The target is glutamyl-tRNA synthetase from Gammaproteobacteria.

Target sequence: MARQPLEVVRDKLAAISDWTAENVHHAIQATADELEVGMGKVGMPLRVAVTGVGQSPALDVTVHAIGKSRSVDRINKALAFIAEREGQAS

Starting binder sequence: SPEFFAYDEEEKAEFAEIIDVFPPEDFEALQKVMSEEELSSSLKFTLDFLLSNGYLDQAKRFINRYRPIMESAGIYEEFLERLAELQ

Predicted starting complex, target first:
Amino acid sequence: MARQPLEVVRDKLAAISDWTAENVHHAIQATADELEVGMGKVGMPLRVAVTGVGQSPALDVTVHAIGKSRSVDRINKALAFIAEREGQAS
Amino acid sequence: SPEFFAYDEEEKAEFAEIIDVFPPEDFEALQKVMSEEELSSSLKFTLDFLLSNGYLDQAKRFINRYRPIMESAGIYEEFLERLAELQ
């Protein structure tokens, strides 16, 4: 399920005061650590949510270049679709 | 508990849906942060994922959405033919 990794990483990205690629990387790692999952379980849903594709060079560089506000907005759009999908499957 | 690196069927379905609804204008903005070669590679990977997992309607919409970039990269015909073979 991509919901929880996306919710947690969104909140950590939003909380970054100094928006740098290094701090984006730290937020992704902190999400993986908190959820006790591998980096891929956070990185892939995040990449798909913010880029619309399953492969990109450096996720932290890409997210940093997109910007905090736009990245958070894209994550929220992805979460809305996941919630809509779950409601239809129930 | 630790997760394995493989994606299950529910995760793949979620990825396919997010890819399908992603705004084209937001994808165009990626050209400012990714080279043409990187974009081409990303499109190929994503289409291979969609086609190999049977998300054919999503793949068709994706090909149509990104046709100009795929044509410029020389990969449009390849994936159009692959889609036709799977239908």

Every structure and outcome here was computed, and none was measured in a laboratory.

## Trial 1

In Tyr7Phe + Phe15Pro + Phe27Met, the original loop residue Tyr7 touched target Met44, Phe15 (helix 2) touched target Met44, Pro45 and Val48, and Phe27 (helix 3) touched target Val53. The mutations likely made the binder far looser than the starting design. No reliable pose emerged. Proline may have disrupted helix 2, although its effect was not isolated.

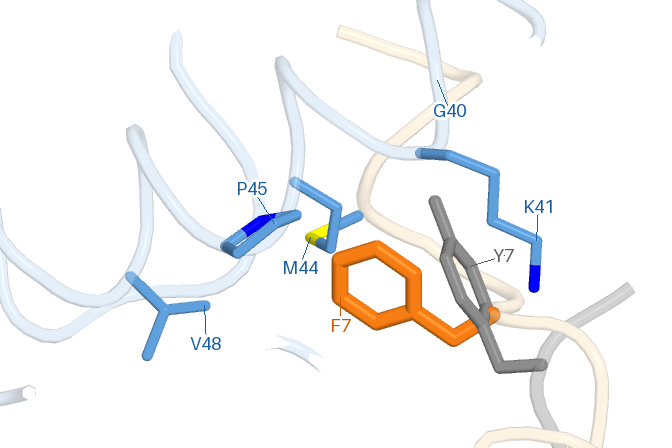
Tyr7Phe on the earlier pose near target Lys41, Met44 and Pro45, with the old side chain gray, the new one orange and target residues blue. These views use one predicted model apiece and draw its polar contacts as dashes; the text follows the consensus of the predictions, so the two can differ.

## Trial 2

Phe45Gln + Thr46Leu altered helix 4, where Phe45 lay against target Gly54 and Gln55, and Thr46 touched target Val53 and hydrogen-bonded to the Gly54 backbone. Predicted binding dropped sharply. The binder could not be placed confidently, perhaps because it had lost both a flat ring and a hydroxyl suited to this target loop.

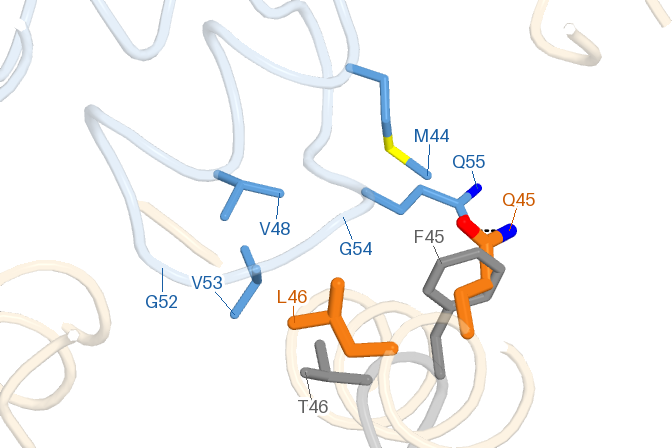
Phe45Gln + Thr46Leu near target Val53, Gly54 and Gln55.

## Trial 3

Ala13Trp + Glu14Tyr + Phe45Ser again replaced Phe45. In helix 2, Ala13 had grazed target Arg85, while Glu14 touched target Met1 and hydrogen-bonded to the Ala2 backbone. The modelled binder held the target much less firmly. Its pose changed: Trp13 brushed target Val48, Tyr14 had no steady partner, and Ser45 touched only target Gln55. The added bulk in helix 2 may not have fitted the original arrangement.

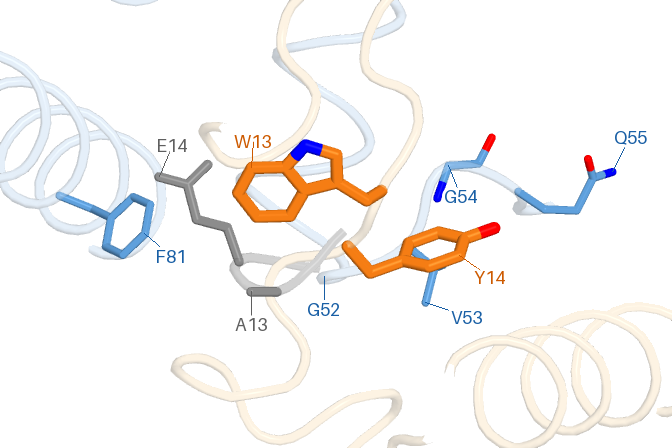
Ala13Trp + Glu14Tyr, with the old binder laid onto the new pose, near target Gly52 to Gln55 and Phe81.

## Trial 4

Glu10Ser + Glu38Arg replaced Glu10 (helix 2), which touched target Met1 and formed a salt bridge with Arg85, and Glu38 (helix 4), which touched target Pro57. The pair made for a worse predicted binder. Arg38 kept Pro57 and hydrogen-bonded to target Thr62, but Ser10 made no lasting contact. The lost salt bridge may have outweighed the gain.

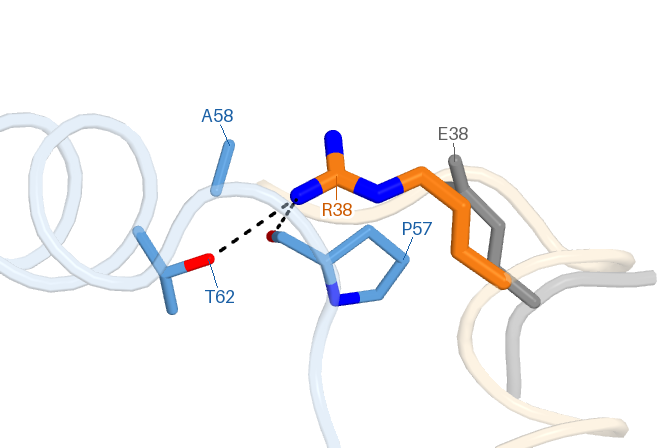
Glu38Arg near target Pro57 and Thr62.

## Trial 5

Ser42Gly + Phe45Tyr changed Phe45 alongside its helix 4 neighbor Ser42, which touched target Val53 and hydrogen-bonded to the Gln55 backbone. The computed verdict was favorable, and this became the best design so far. Tyr45 still covered target Gly54 and Gln55, while Gly42 only skimmed that loop. Binder Glu17 gained contact with target Arg85, and Phe15 left target Val48. These contacts did not clearly explain the improvement.

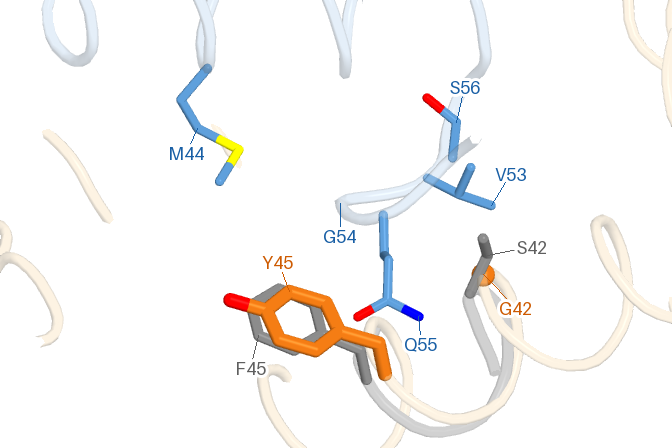
Ser42Gly + Phe45Tyr near target Val53, Gly54 and Gln55.

## Trial 6

Consider Glu17Ala + Glu38Pro + Gly42Arg. Glu17 (helix 2) was salt-bridged to target Arg85, Glu38 touched target Pro57, and Gly42 skimmed target Val53 to Gln55. The change badly hurt predicted binding. No dependable pose remained. A lost charge pair, a proline in helix 4 and crowding at position 42 were all plausible causes.

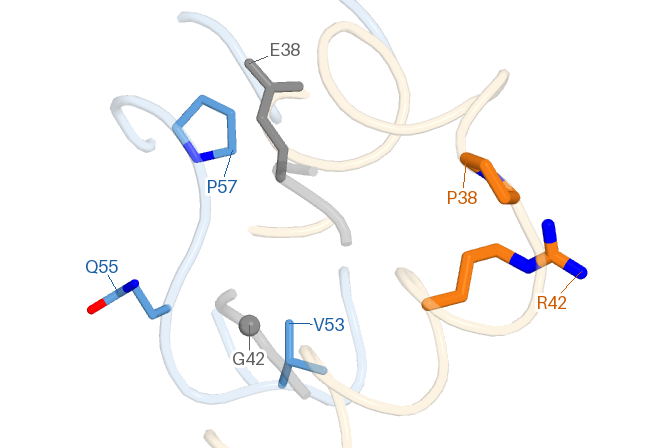
Glu38Pro + Gly42Arg on the earlier pose near target Val53, Gln55 and Pro57.

## Trial 7

In Glu11Met + Met34Asn, the original Glu11 (helix 2) touched target Met1 and formed a salt bridge with Lys41, while loop residue Met34 rested on target Ser56 and Pro57. The mutations likely made the binder much looser than the best design so far. Met11 touched target Met1 and Ala2 but could not pair with Lys41, and the shorter Asn34 only grazed target Ser56, Ala58 and Thr62. Either loss could have mattered.

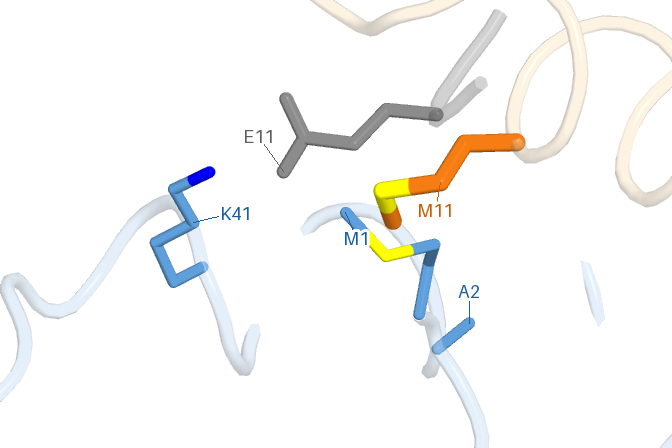
Glu11Met near target Met1, Ala2 and Lys41.

## Trial 8

Ala13Glu + Val21Ile + Tyr45Leu replaced Ala13 near target Arg85, Val21 (helix 2) on target Phe81, and Tyr45 on target Gly54 and Gln55. Binding fell in the prediction. Glu13 formed a salt bridge with Arg85, and Ile21 and Leu45 kept their predecessors' partners, but binder Ser41 lost its hydrogen bond to Gln55. Branched leucine may have suited that loop less well than a ring.

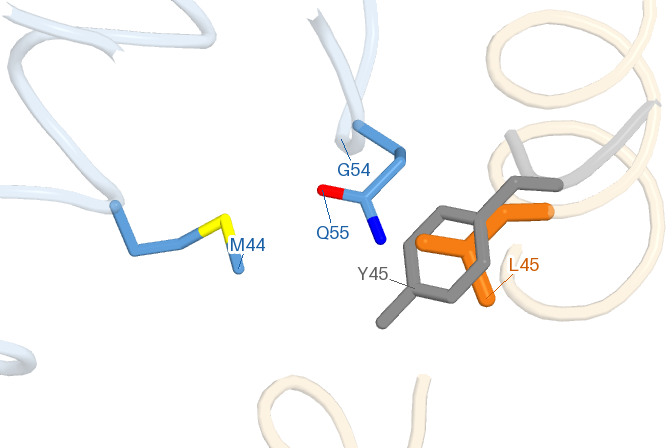
Tyr45Leu near target Met44, Gly54 and Gln55.

## Trial 9

Phe15Ala + Ile18Tyr altered helix 2, where Phe15 touched target Met44 and Pro45, and Ile18 sat among target Val48, Ala78 and Ile82. The variant was predicted to hold the target far less firmly. It had no well-defined pose. Alanine probably left a gap, while tyrosine may have overfilled a hydrophobic site.

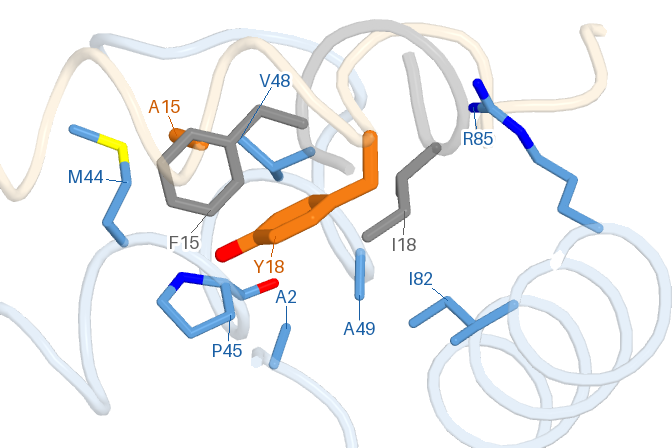
Phe15Ala + Ile18Tyr on view with target Met44, Pro45, Val48 and Ile82.

## Trial 10

Tyr7Phe + Val21Leu replaced Tyr7 on target Met44 and Val21 on target Phe81. The pair made for a better predicted binder and was carried forward. Phe7 reached target Lys41 and Pro45 as well as Met44, and Leu21 stayed on Phe81. Dropping the hydroxyl may have let the ring settle more closely, though leucine could also have contributed. Tyr7Phe thus seemed unlikely to explain trial 1.

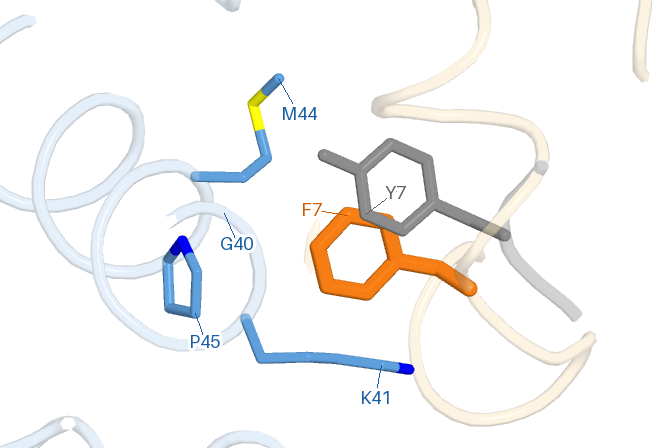
Tyr7Phe near target Lys41, Met44 and Pro45.

## Trial 11

Ala13Asn + Tyr45Lys revisited Ala13, near target Arg85, and Tyr45, on target Gly54 and Gln55. The modelled verdict was strongly unfavorable. Both new residues kept those neighbors, but binder Met34 lost target Ser56 and Pro57. Flexible lysine may have supported this region poorly, consistent with the other nonaromatic replacements at position 45.

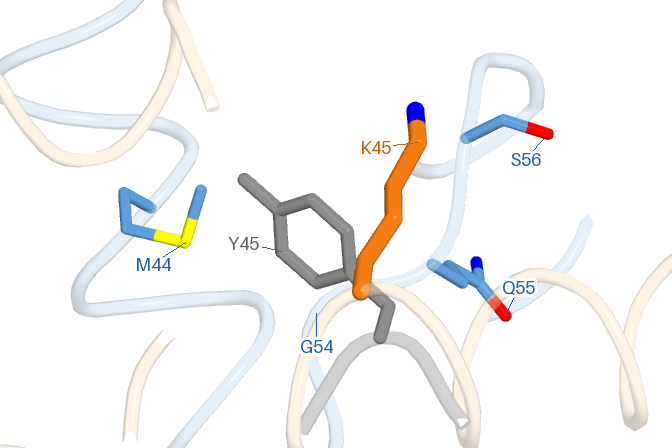
Tyr45Lys near target Gly54, Gln55 and Ser56.

## Trial 12

Next came Phe15Ala + Phe62Asp. Phe15 covered target Met44 and Pro45, while Phe62 (helix 5) lightly touched target Gly52 and Val53. The pair greatly harmed predicted binding. As in both earlier trials that removed the Phe15 ring, no convincing pose was found. That ring probably mattered, although a charge at position 62 might also have destabilized the binder.

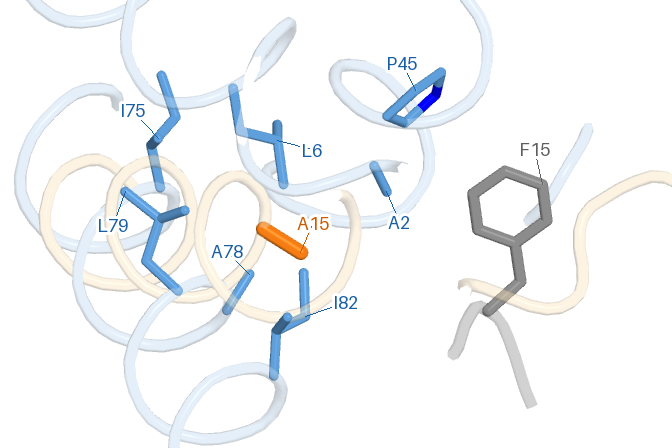
Phe15Ala on the earlier pose near target Pro45, Ala78 and Ile82.

## Trial 13

In Pro2Asp + Phe27Met + Ala29Leu, the original Pro2 (helix 1) and Ala29 (helix 3) had no steady target partners, and Phe27 grazed target Thr51 and Val53. The mutations likely loosened binding. Leu29 reached target Ile66 and Arg70, but Asp2 and Met27 made no lasting contact, and binder Asp26 lost its salt bridge to target Lys77. Helix 3 may have been seated less well.

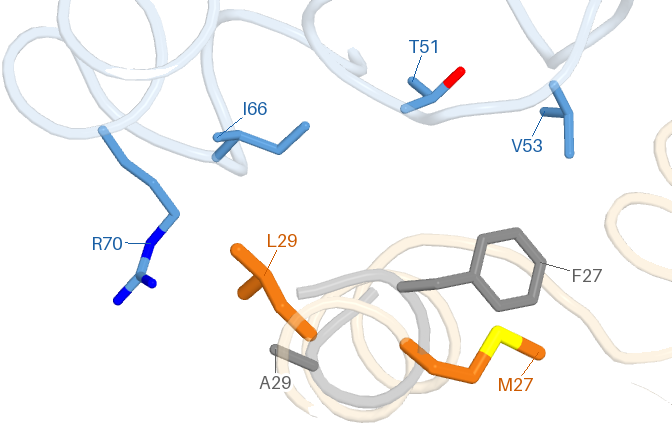
Phe27Met + Ala29Leu near target Thr51, Val53, Ile66 and Arg70.

## Trial 14

Ala6Glu + Asp26Glu replaced Ala6 (helix 1), then without a steady partner, and Asp26 (helix 3), which touched target Arg74 and paired with Lys77. Predicted binding held about steady, and the mutations were not kept. Glu6 brushed target Lys41, while Glu26 retained Arg74 and paired with target Arg70 instead. One salt bridge apparently substituted for another.

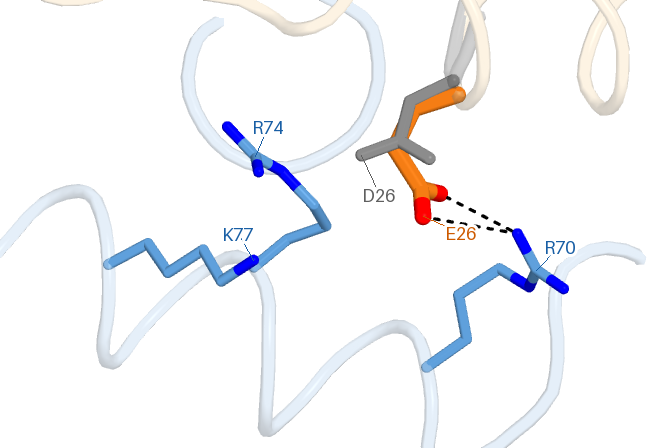
Asp26Glu near target Arg70, Arg74 and Lys77.

## Trial 15

Glu3Ala + Glu17Lys + Ser41Asp replaced Glu3 (helix 1) on target Met44, Glu17 paired with target Arg85, and Ser41 (helix 4) hydrogen-bonded to target Gln55. In the model, the binder held on far less firmly. Ala3 and Asp41 only skimmed the old partners, and Lys17 just reached target Ile82. Reversing the charge beside Arg85 probably contributed.

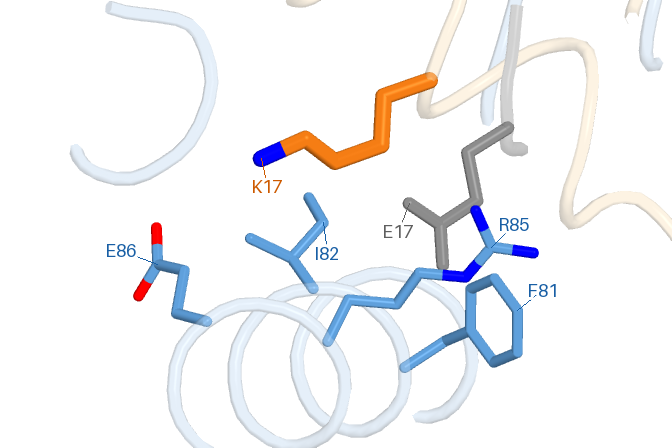
Glu17Lys near target Phe81, Ile82, Arg85 and Glu86.

## Trial 16

Phe7Leu + Phe15Tyr changed the rings on target Met44 and Pro45, of which Phe7 also touched target Lys41. This made for a much worse predicted binder. Leu7 retained only Met44. Tyr15 added target Val48, but binder Ile19 lost it, and Glu17 lost its salt bridge to target Arg85. Reduced coverage or a poorly accommodated hydroxyl could have been responsible.

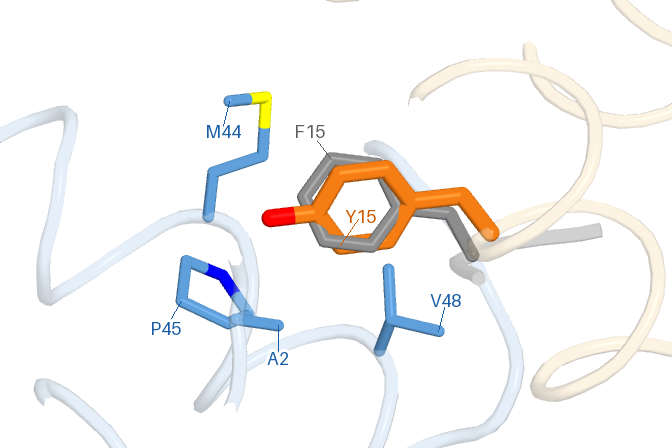
Phe15Tyr near target Met44, Pro45 and Val48.

## Trial 17

Asp8Met + Phe27Met replaced light contacts, from loop residue Asp8 to target Met1 and from Phe27 to target Thr51 and Val53. The computed verdict was very unfavorable. The complex had no reliable pose, which such slight contacts did not explain. Every variant carrying Met27 had fared worse, so Phe27 may have supported the binder's own fold.

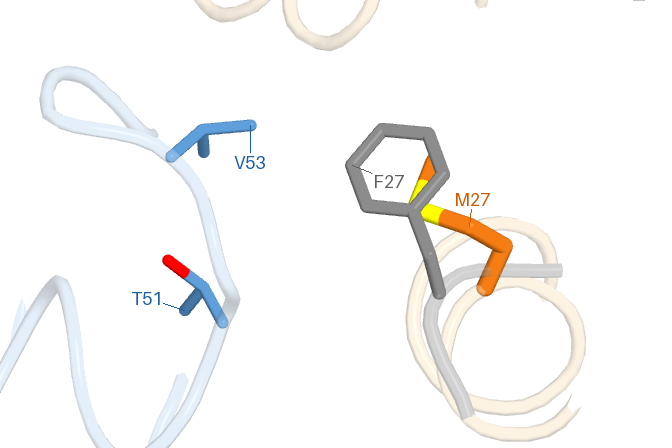
Phe27Met near target Thr51 and Val53.

## Trial 18

Now consider Pro2Asp + Val33Leu + Met34Tyr. Pro2 had no steady partner, Val33 (helix 3) touched target Ala65, and Met34 touched target Ser56 and Pro57. The combination helped predicted binding and became the best design so far. Asp2 remained without a partner and Leu33 kept Ala65. Tyr34 retained both contacts and also packed against and hydrogen-bonded to target Thr62. That was a plausible source of the gain, though it was not isolated.

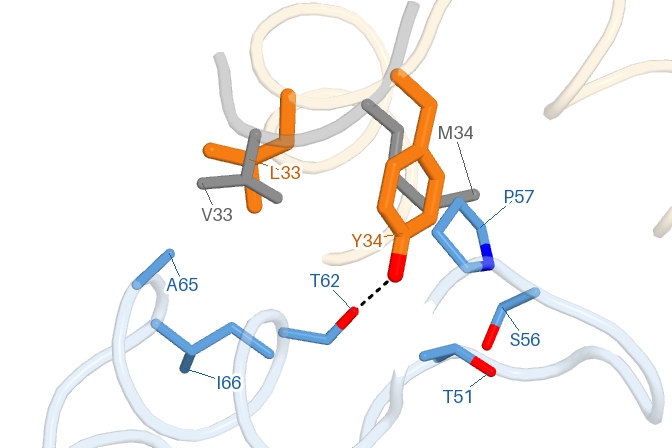
Val33Leu + Met34Tyr near target Ser56, Pro57, Thr62 and Ala65.

## Trial 19

In Phe22His + Ser40Ala, the original loop residue Phe22 touched target Val50, Thr51, Gly52 and Arg74, while Ser40 (helix 4) had no steady partner. The mutations likely made the binder far looser. Ala40 likewise had none. His22 hydrogen-bonded to the Val50 and Gly52 backbones but lost Arg74, and binder Asp26 lost its salt bridge to target Lys77. The new polar bonds apparently could not replace a larger hydrophobic ring.

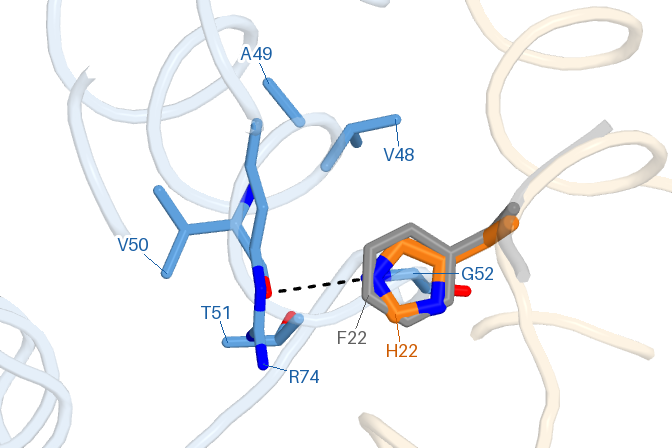
Phe22His near target Val50, Thr51, Gly52 and Arg74.

## The final design

The best design overall came from trial 18 and carried Pro2Asp + Tyr7Phe + Val21Leu + Val33Leu + Met34Tyr + Ser42Gly + Phe45Tyr. It was predicted to bind far better than the start, with a confidently modelled interface.

Final binder sequence: SDEFFAFDEEEKAEFAEIIDLFPPEDFEALQKLYSEEELSSGLKYTLDFLLSNGYLDQAKRFINRYRPIMESAGIYEEFLERLAELQ

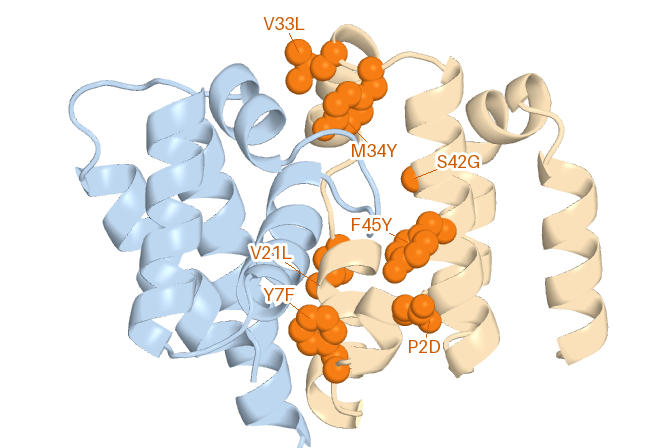
The final complex, with the target pale blue, the binder pale orange and side chains that differ from the start as orange spheres.

Because mutations always came in groups, each residue's role remained an inference. The predictions favored a hydrophobic center: binder Phe7 and Phe15 over target Met44 and Pro45, Ile18 among target Val48, Ala78 and Ile82, Leu21 on target Phe81, and Phe22 against target Val50 to Gly52. Along the target's Val53 to Pro57 loop, they favored tyrosines at binder positions 34 and 45, glycine at 42, and the hydroxyls of Ser41 and Thr46. Around the edge, they favored acidic binder residues 10, 11, 17 and 26 facing target Lys41, Arg74, Lys77 and Arg85.

They disfavored prolines within helices 2 and 4, nonaromatic residues at positions 7, 15, 27 and 45, more polar rings at 15, 18 and 22, and removing or reversing the charges that faced target Lys41 and Arg85.